Engineer: The target is a DUF1828 domain-containing protein, with this sequence: MAIKLITPQMKDLALEYLLSSNSLEIDINNRELSQYCGCLPFQVGLILEEFEKIELLTIESTNDGMTVTISAKAYDMHTHGGFTAQEELLKANINKLGYELDVLSKELEPKHLEKVEKISSIAMAVLSALTLFKS

The starting minibinder is: SRIAALIVLNSAQRFKAVAEQDRRDVAGDPELVEEVDDLIDKINDLIDEIKEALREGPTDQTVIQHMQQLLSYAREMIEILAKQ

Modelled complex:
């Protein structure tokens, strides 16, 4: 059984904690956040690195911890269901693409079926890559 | 994440080739050519983003975002094909 170091659920909890205040600037440390997320402080560090990399927040180190500045992207992520919703959205988009390709293949002249098959193979490759993210 | 990012990169490069073929097929319709050219520009930007992510060490979230972008571009191509 592979151990999943950082899960979407952990990231959602971290996002909830950061957004639960009424401030766009928050003084925190990894211990506080790890207690809320139910994970280890080093896992919190990895989560915050990812959040900064994808521009949900910026971090400034302080003597006592860090100051986190929350971007509008973090709020948008939370409103759209967080990290757990992102994988479900991808699966829904693959299913929708499959339906659209099925409809198109029934409406097209035979000369276009090769193009539909090539597009379908791209969708299948994306689905295959998605399975590499299973817990 | 690195293996998944490589698969997505390969898929994006293959899709670019499909889009370039489709551009030749619609060359007689300037409106469709413009739509395909815009799509190819988006695909090129995506390829560059995936390559940058690979150099930096891709996160799962970044790869998922790239997957969503690639699927969105595939749907745009379907819409263009439907206009033929």
């Amino acid at each position: 059984m592979a151990i999943k170091l950082i899960t979407p659920q952990m990231k959602d909890l971290a996002l909830e904690y950061l957004l639960s205040s009424n401030s766009l600037e928050i003084d925190i440390n990894n211990r506080e956040l790890s207690q809320y997320c139910g994970c280890l402080p080093f896992q919190v560090g990895l989560i915050l690195e990812e959040f900064e990399k994808i521009e949900l927040l910026t971090i400034e180190s302080t003597n006592d911890g860090m100051t986190v500045t929350i971007s509008a992207k973090a709020y948008d992520m939370h409103t759209h269901g967080g990290f757990t919703a992102q994988e479900e959205l991808l699966k829904a988009n693959i299913n929708k693409l499959g339906y659209e390709l099925d409809v198109l293949s029934k409406e097209l002249e035979p000369k276009h079926l090769e193009k539909v098959e090539k597009i379908s193979s791209i969708a299948m490759a994306v689905l295959s890559a998605l399975t590499l993210f299973k817990s | 994440s690195r293996i998944a990012a490589l698969i997505v990169l390969n898929s994006a490069q293959r899709f670019k080739a499909v889009a370039e073929q489709d551009r030749r097929d619609v060359a007689g319709d300037p409106e469709l050519v413009e739509e395909v050219d815009d799509l190819i520009d988006k695909i090129n930007d995506l390829i560059d983003e995936i390559k940058e992510a690979l150099r930096e060490g891709p996160t799962d979230q970044t790869v998922i975002q790239h997957m969503q972008q690639l699927l969105s571009y595939a749907r745009e191509m379907i819409e263009i094909l439907a206009k033929q």

Analyst: All the complexes here are modelled, and the binding outcomes are predictions drawn from them, not measurements.

Engineer: What does I78->L do in the binder's third helix?

Analyst: It ranks higher and becomes the parent sequence. Leucine keeps isoleucine's contacts with target L101, L104 and I119, and trades L97 for L108. Moving the side chain's branch away from the backbone probably suits this hydrophobic patch, and leucine also tends to favor helices.

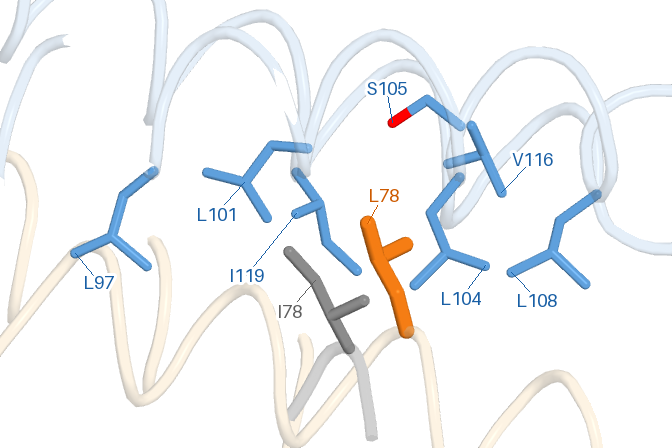
Binder edit I78->L, with the old side chain gray, the new one orange, and target residues including L101, L104, L108 and I119 blue. Each close-up shows one of several predicted models, with close polar atoms joined by dashes; the text counts only contacts that most of the models share.

Engineer: How about F15->D/Q61->Y/M67->F/L71->I, in the first and third helices?

Analyst: The ranking is about the same, so the parent stays. Binder Y61 reaches target I54, M77 and F83, but D15 loses target I119. Binder F67 gives up target I94, L130 and F133 while gaining L90, and I71 loses target L101, A123 and L127 while gaining N93. Gains and losses may cancel.

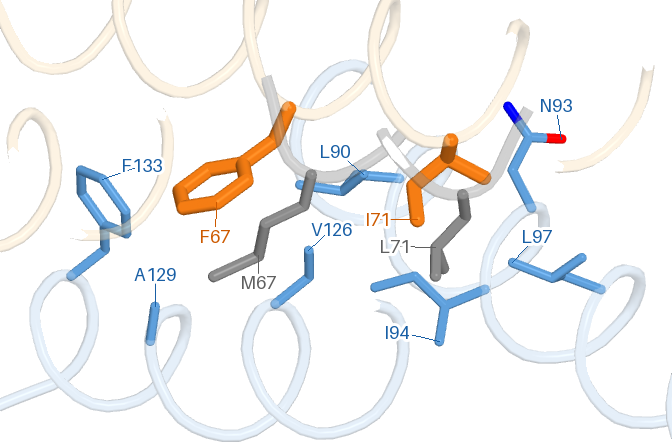
Binder edits L71->I/M67->F with target L90, I94, L97, V126 and F133.

Engineer: And S1->Y/M67->S/R75->W/L81->Q, at the N-terminus and along the third helix?

Analyst: That design ranks far lower and is dropped. No reliable binding arrangement emerges, so its contacts are unknown. In the parent, M67 lies against target I94, V126, A129, L130 and F133, R75 pairs with target E100, and L81 rests on target H112 and K115. Small, polar serine seems a poor substitute for methionine there, but no edit can be singled out.

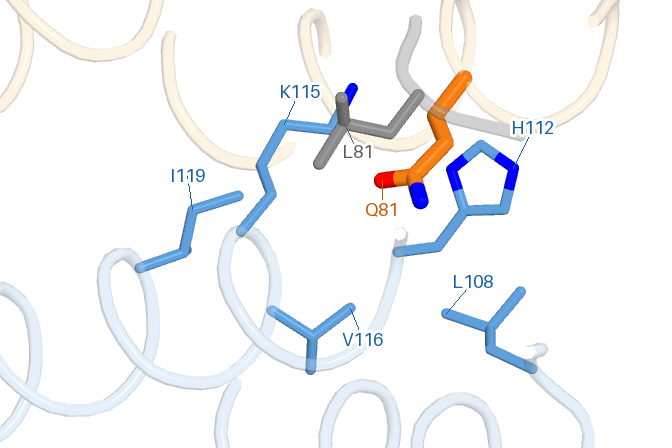
Binder edit L81->Q with target L108, H112 and K115.

Engineer: What about A4->V in the first helix?

Analyst: The calculation is essentially indifferent, and alanine stays. Valine keeps the contact with target F133 and adds L132, so extra hydrophobic bulk fits here without an evident benefit.

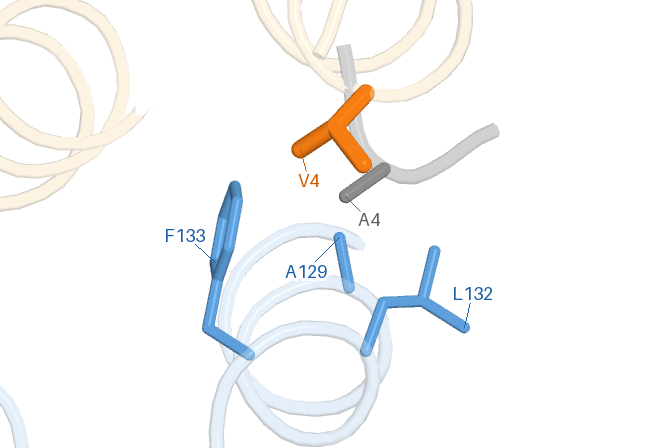
Binder edit A4->V with target A129, L132 and F133.

Engineer: What happens with E56->A/A74->P/L78->F, in the second and third helices?

Analyst: The modelled interaction gets much weaker, so the parent stands. Binder A56 has a backbone hydrogen bond to target K53 in place of a salt bridge. Position 74 shifts from target L101 to L97 and I119, while F78 keeps leucine's partners and adds target V116. These contacts hardly explain the drop. Proline lacks the backbone NH that a helix needs, making it a plausible cause, though it isn't isolated.

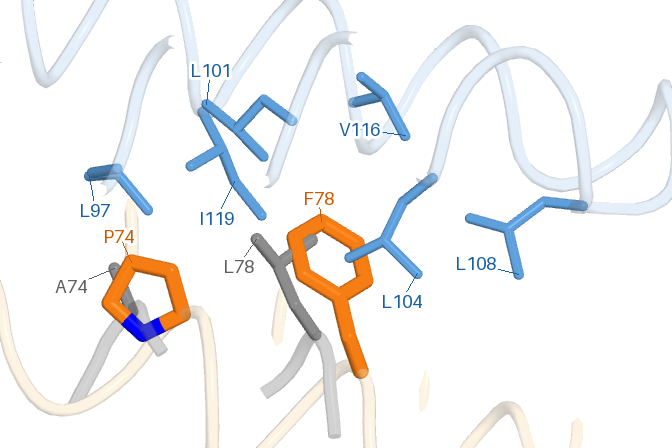
Binder edits L78->F/A74->P, with the old binder laid onto the new pose, beside target L97, L101, V116 and I119.

Engineer: How does the aromatic set V18->F/D25->W/T59->Y/Q68->F fare?

Analyst: It ranks about level and isn't kept. In the binder's first helix, F18 meets the same residues as valine, and W25 replaces a salt bridge to target K115 with packing. The binder's loop residue Y59 only grazes target E50. In the third helix, F68 lies against target N93, I94 and L97 but forfeits the hydrogen bond to N93. Exchanging polar bonds for rings brings no apparent net gain.

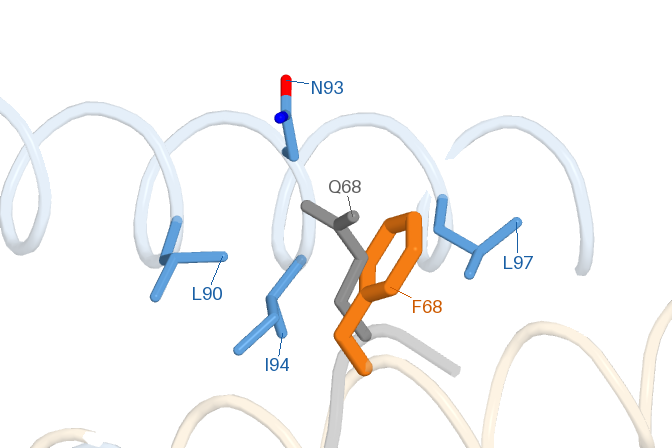
Binder edit Q68->F with target L90, N93, I94 and L97.

Engineer: And F15->L/E52->R/I64->L/S72->T, across all three helices?

Analyst: This set is computed to be favorable and becomes the parent sequence. The contacts don't show why. Binder L64 touches target E87, L90, K91, I94 and F133, just as isoleucine does. Binder L15 keeps target I122 but loses I119, position 52 has no lasting target contact either way, and position 72 still just brushes target L97.

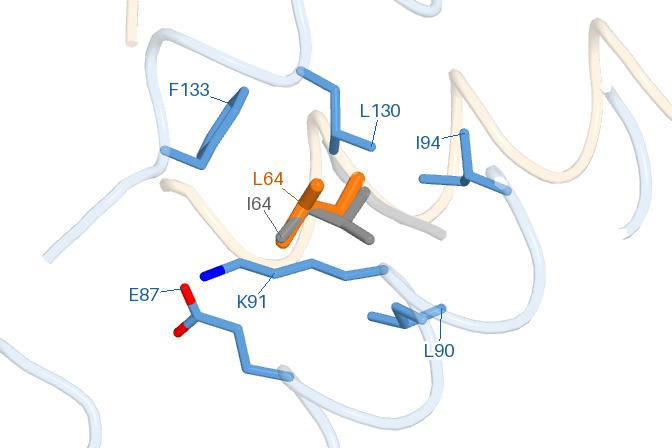
Binder edit I64->L with target E87, L90, K91, I94 and F133.

Engineer: What about D60->V/Q61->H/L81->S/Q84->E, around the two ends of the third helix?

Analyst: The ranking hardly moves, and the parent is retained. Binder V60 sheds both a salt bridge to target K4 and a like-charge approach to E87, while H61 moves from target Q86 to I54. Target K115 gains a hydrogen bond from binder S81 and a salt bridge from E84, but loses its bridge to binder D25. The lysine may simply be exchanging partners.

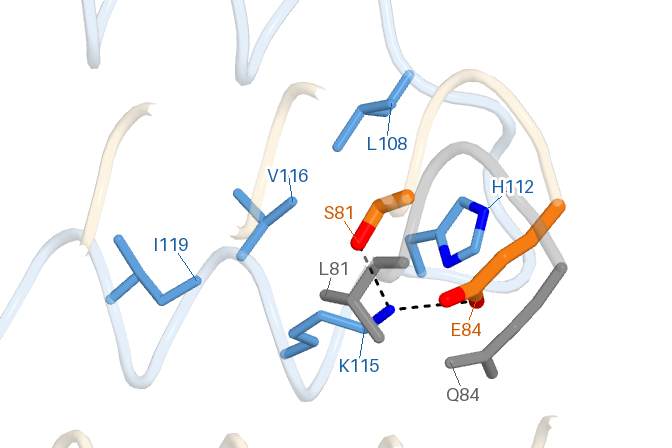
Binder edits L81->S/Q84->E with target L108, H112 and K115.

Engineer: How does S11->Q/D60->P/V63->T compare?

Analyst: It comes out about even and isn't carried forward. In the first helix, glutamine reaches target I122, A125 and V126, which serine scarcely meets. Binder P60 and T63 both retain target F133, though the salt bridge to target K4 goes. Proline is probably tolerated because position 60 begins a helix, where its missing NH matters little.

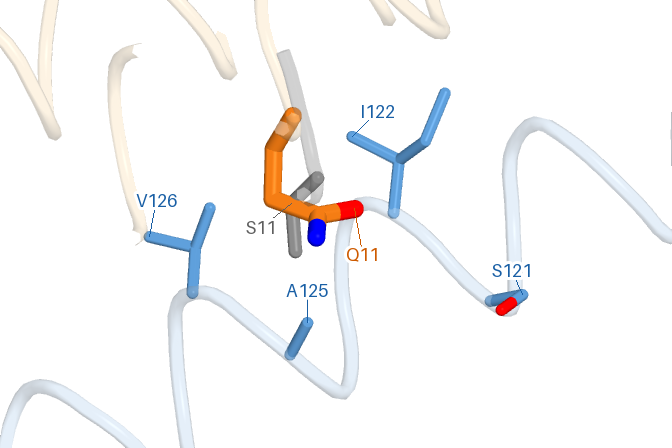
Binder edit S11->Q with target I122, A125 and V126.

Engineer: What comes of E56->L/L71->I/L78->V/A82->W?

Analyst: The calculation disfavors it, so the parent stays. The shorter V78 loses target L104 and L108, and binder I71 loses target L101 and A123. Binder W82 adds packing against target V103, L104, E107 and L108, and L56 makes a backbone hydrogen bond to target K53. Since L71->I also appears in a neutral design, shrinking position 78 is a likelier cause, though unproven.

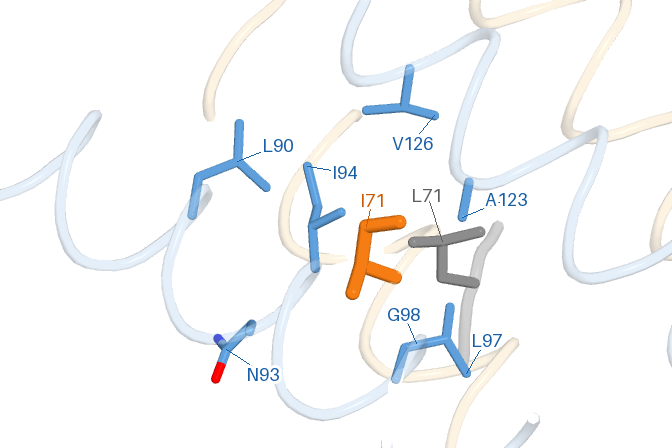
Binder edit L71->I with target N93, I94, L97, A123 and V126.

Engineer: And S11->T/D22->I/M67->V/L78->A, in the first and third helices?

Analyst: It ranks much lower and is discarded. Binder A78 hardly reaches leucine's hydrophobic patch, and V67 loses target I94, A129 and F133 while picking up L90. Binder I22 cannot keep aspartate's salt bridge to target K115, although T11 does settle against target I122. Thinner packing at both third-helix sites, along with the lost charge pair, could account for the fall.

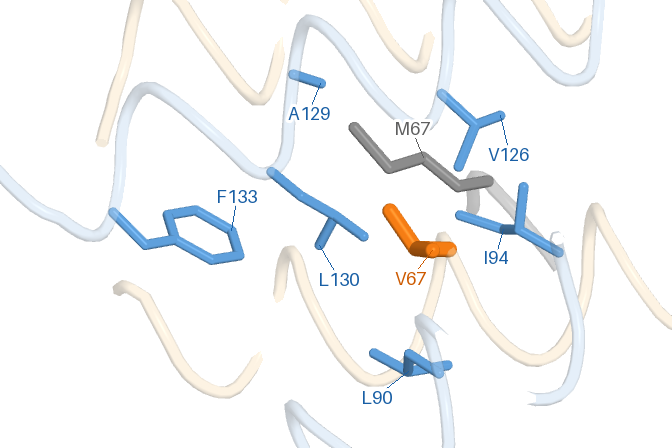
Binder edit M67->V with target L90, I94, V126, A129, L130 and F133.

Engineer: What does S11->Q/Q61->L/L81->E give?

Analyst: The modelled interaction gets stronger, and this becomes the parent sequence. Binder E81 gives up leucine's packing on target L108 and H112, but adds a hydrogen bond to H112 and a salt bridge to K115. Binder Q11 again lies against target I122, A125 and V126, while L61 loses the hydrogen bond to target Q86 and makes only glancing contact. An acid suits the histidine and lysine, so E81 plausibly contributes, but the gain belongs to the set.

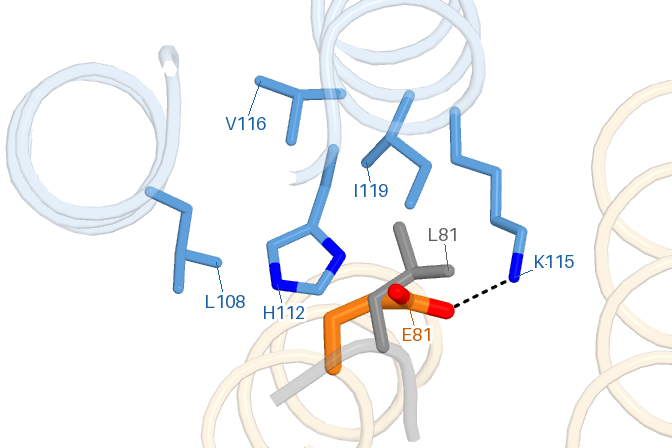
Binder edit L81->E with target L108, H112 and K115.

Engineer: What about A74->I alone, in the third helix?

Analyst: There is no appreciable change in rank, so alanine remains. Isoleucine keeps target L101 and adds I122 and A123, but binder Q11 loses target I122 and binder L78 loses target L101. The larger side chain may just take over surface from its neighbors.

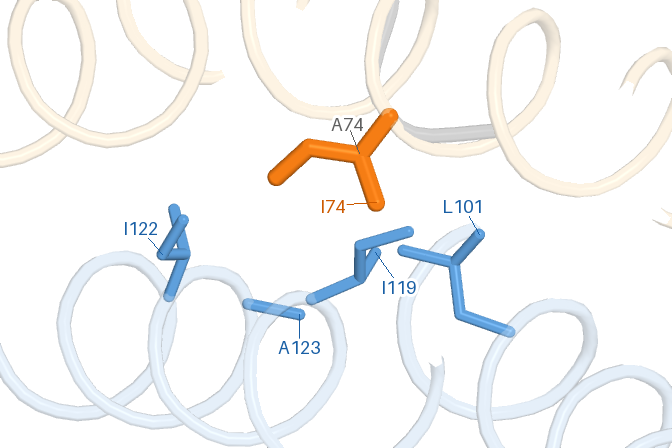
Binder edit A74->I with target L101, I119, I122 and A123.

Engineer: And E56->Q, at the end of the second helix?

Analyst: It is computed to be neutral and isn't adopted. Both residues hydrogen-bond to target K53 through the backbone, which probably explains why the side chain's charge matters little.

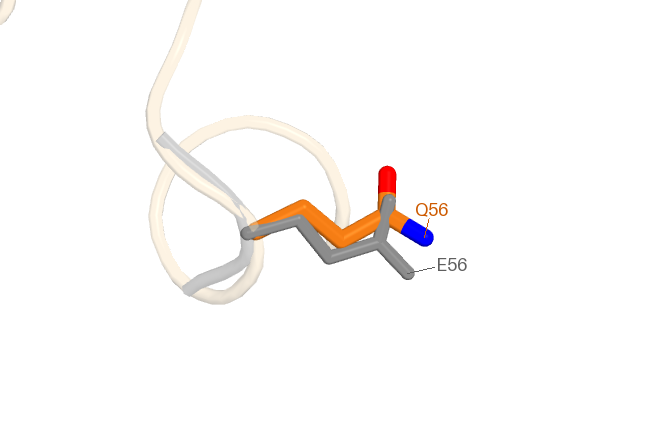
Binder edit E56->Q, with no target residue near enough to be drawn.

Engineer: How does L64->I/L78->I/E81->L fare, restoring three starting residues?

Analyst: It ranks lower, and the parent holds. Binder I78 loses target L101 and V116, while L81 loses the salt bridge to target K115 and the side-chain hydrogen bond to H112. Binder I64 trades target E87 and K91 for L130. This agrees with the earlier preference for leucine at 78, without separating the three effects.

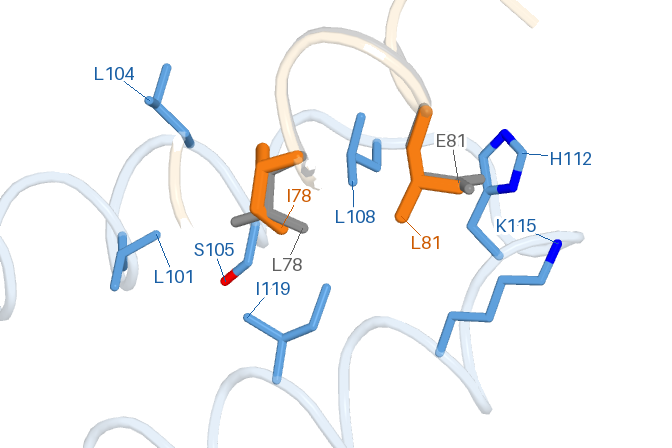
Binder edits L78->I/E81->L with target L101, L104, L108, H112 and K115.

Engineer: What does R75->L do in the third helix?

Analyst: It is computed to be unfavorable, so arginine stays. Arginine rests on target L97 and forms a salt bridge with E100. Leucine touches target E100, L101 and L104 but cannot pair with the charge, and the backbone hydrogen bonds to target K53 also disappear. The new packing apparently fails to repay those polar losses.

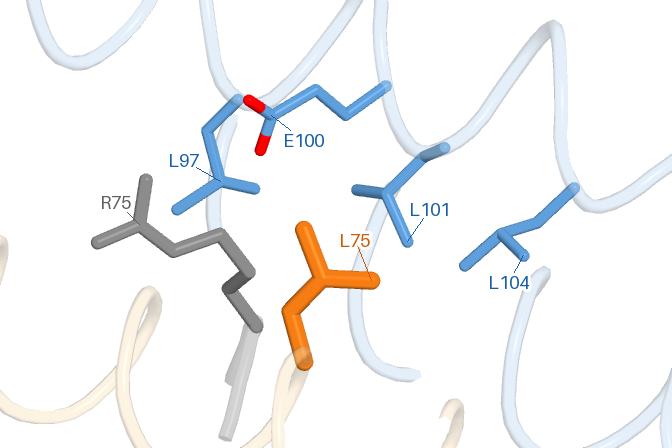
Binder edit R75->L with target L97, E100, L101 and L104.

Engineer: Which design ranks highest overall?

Analyst: The current parent, which carries S11->Q/F15->L/E52->R/Q61->L/I64->L/S72->T/I78->L/L81->E. It ranks far above the start, and its interface is predicted with confidence. Its sequence is: SRIAALIVLNQAQRLKAVAEQDRRDVAGDPELVEEVDDLIDKINDLIDEIKRALREGPTDLTVLQHMQQLLTYAREMLEIEAKQ

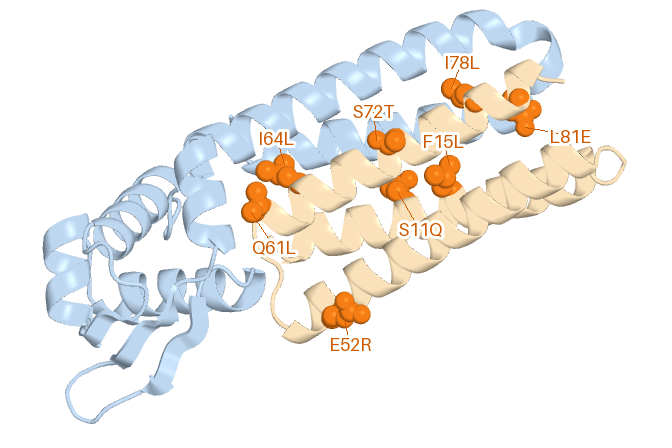
The whole final complex, with the target pale blue, the binder pale orange, and side chains that differ from the start as orange spheres.

Engineer: So what does this target want from a binder?

Analyst: The predictions favor a hydrophobic stripe along the binder's third helix, made of L64, M67, L71 and L78, against the target's nonpolar surface from L90 to L108 and from V116 to F133. Leucine at binder position 78 has the clearest support, outranking isoleucine in a single edit. Position 67 seems to need a large nonpolar side chain, though that evidence comes from combined edits. The binder's first helix adds packing through A4, I7, Q11, L15 and V18.

Beside the stripe, the predictions favor complementary charges: binder R75 against target E100, and probably binder E81 against target H112 and K115, with binder D22 and D25 also pairing with that lysine. They disfavor leucine at 75, and designs that shrink 67 or 78 or put proline in the middle of the third helix. Extra bulk at binder positions 4 and 74 adds local contacts without a predicted gain in binding.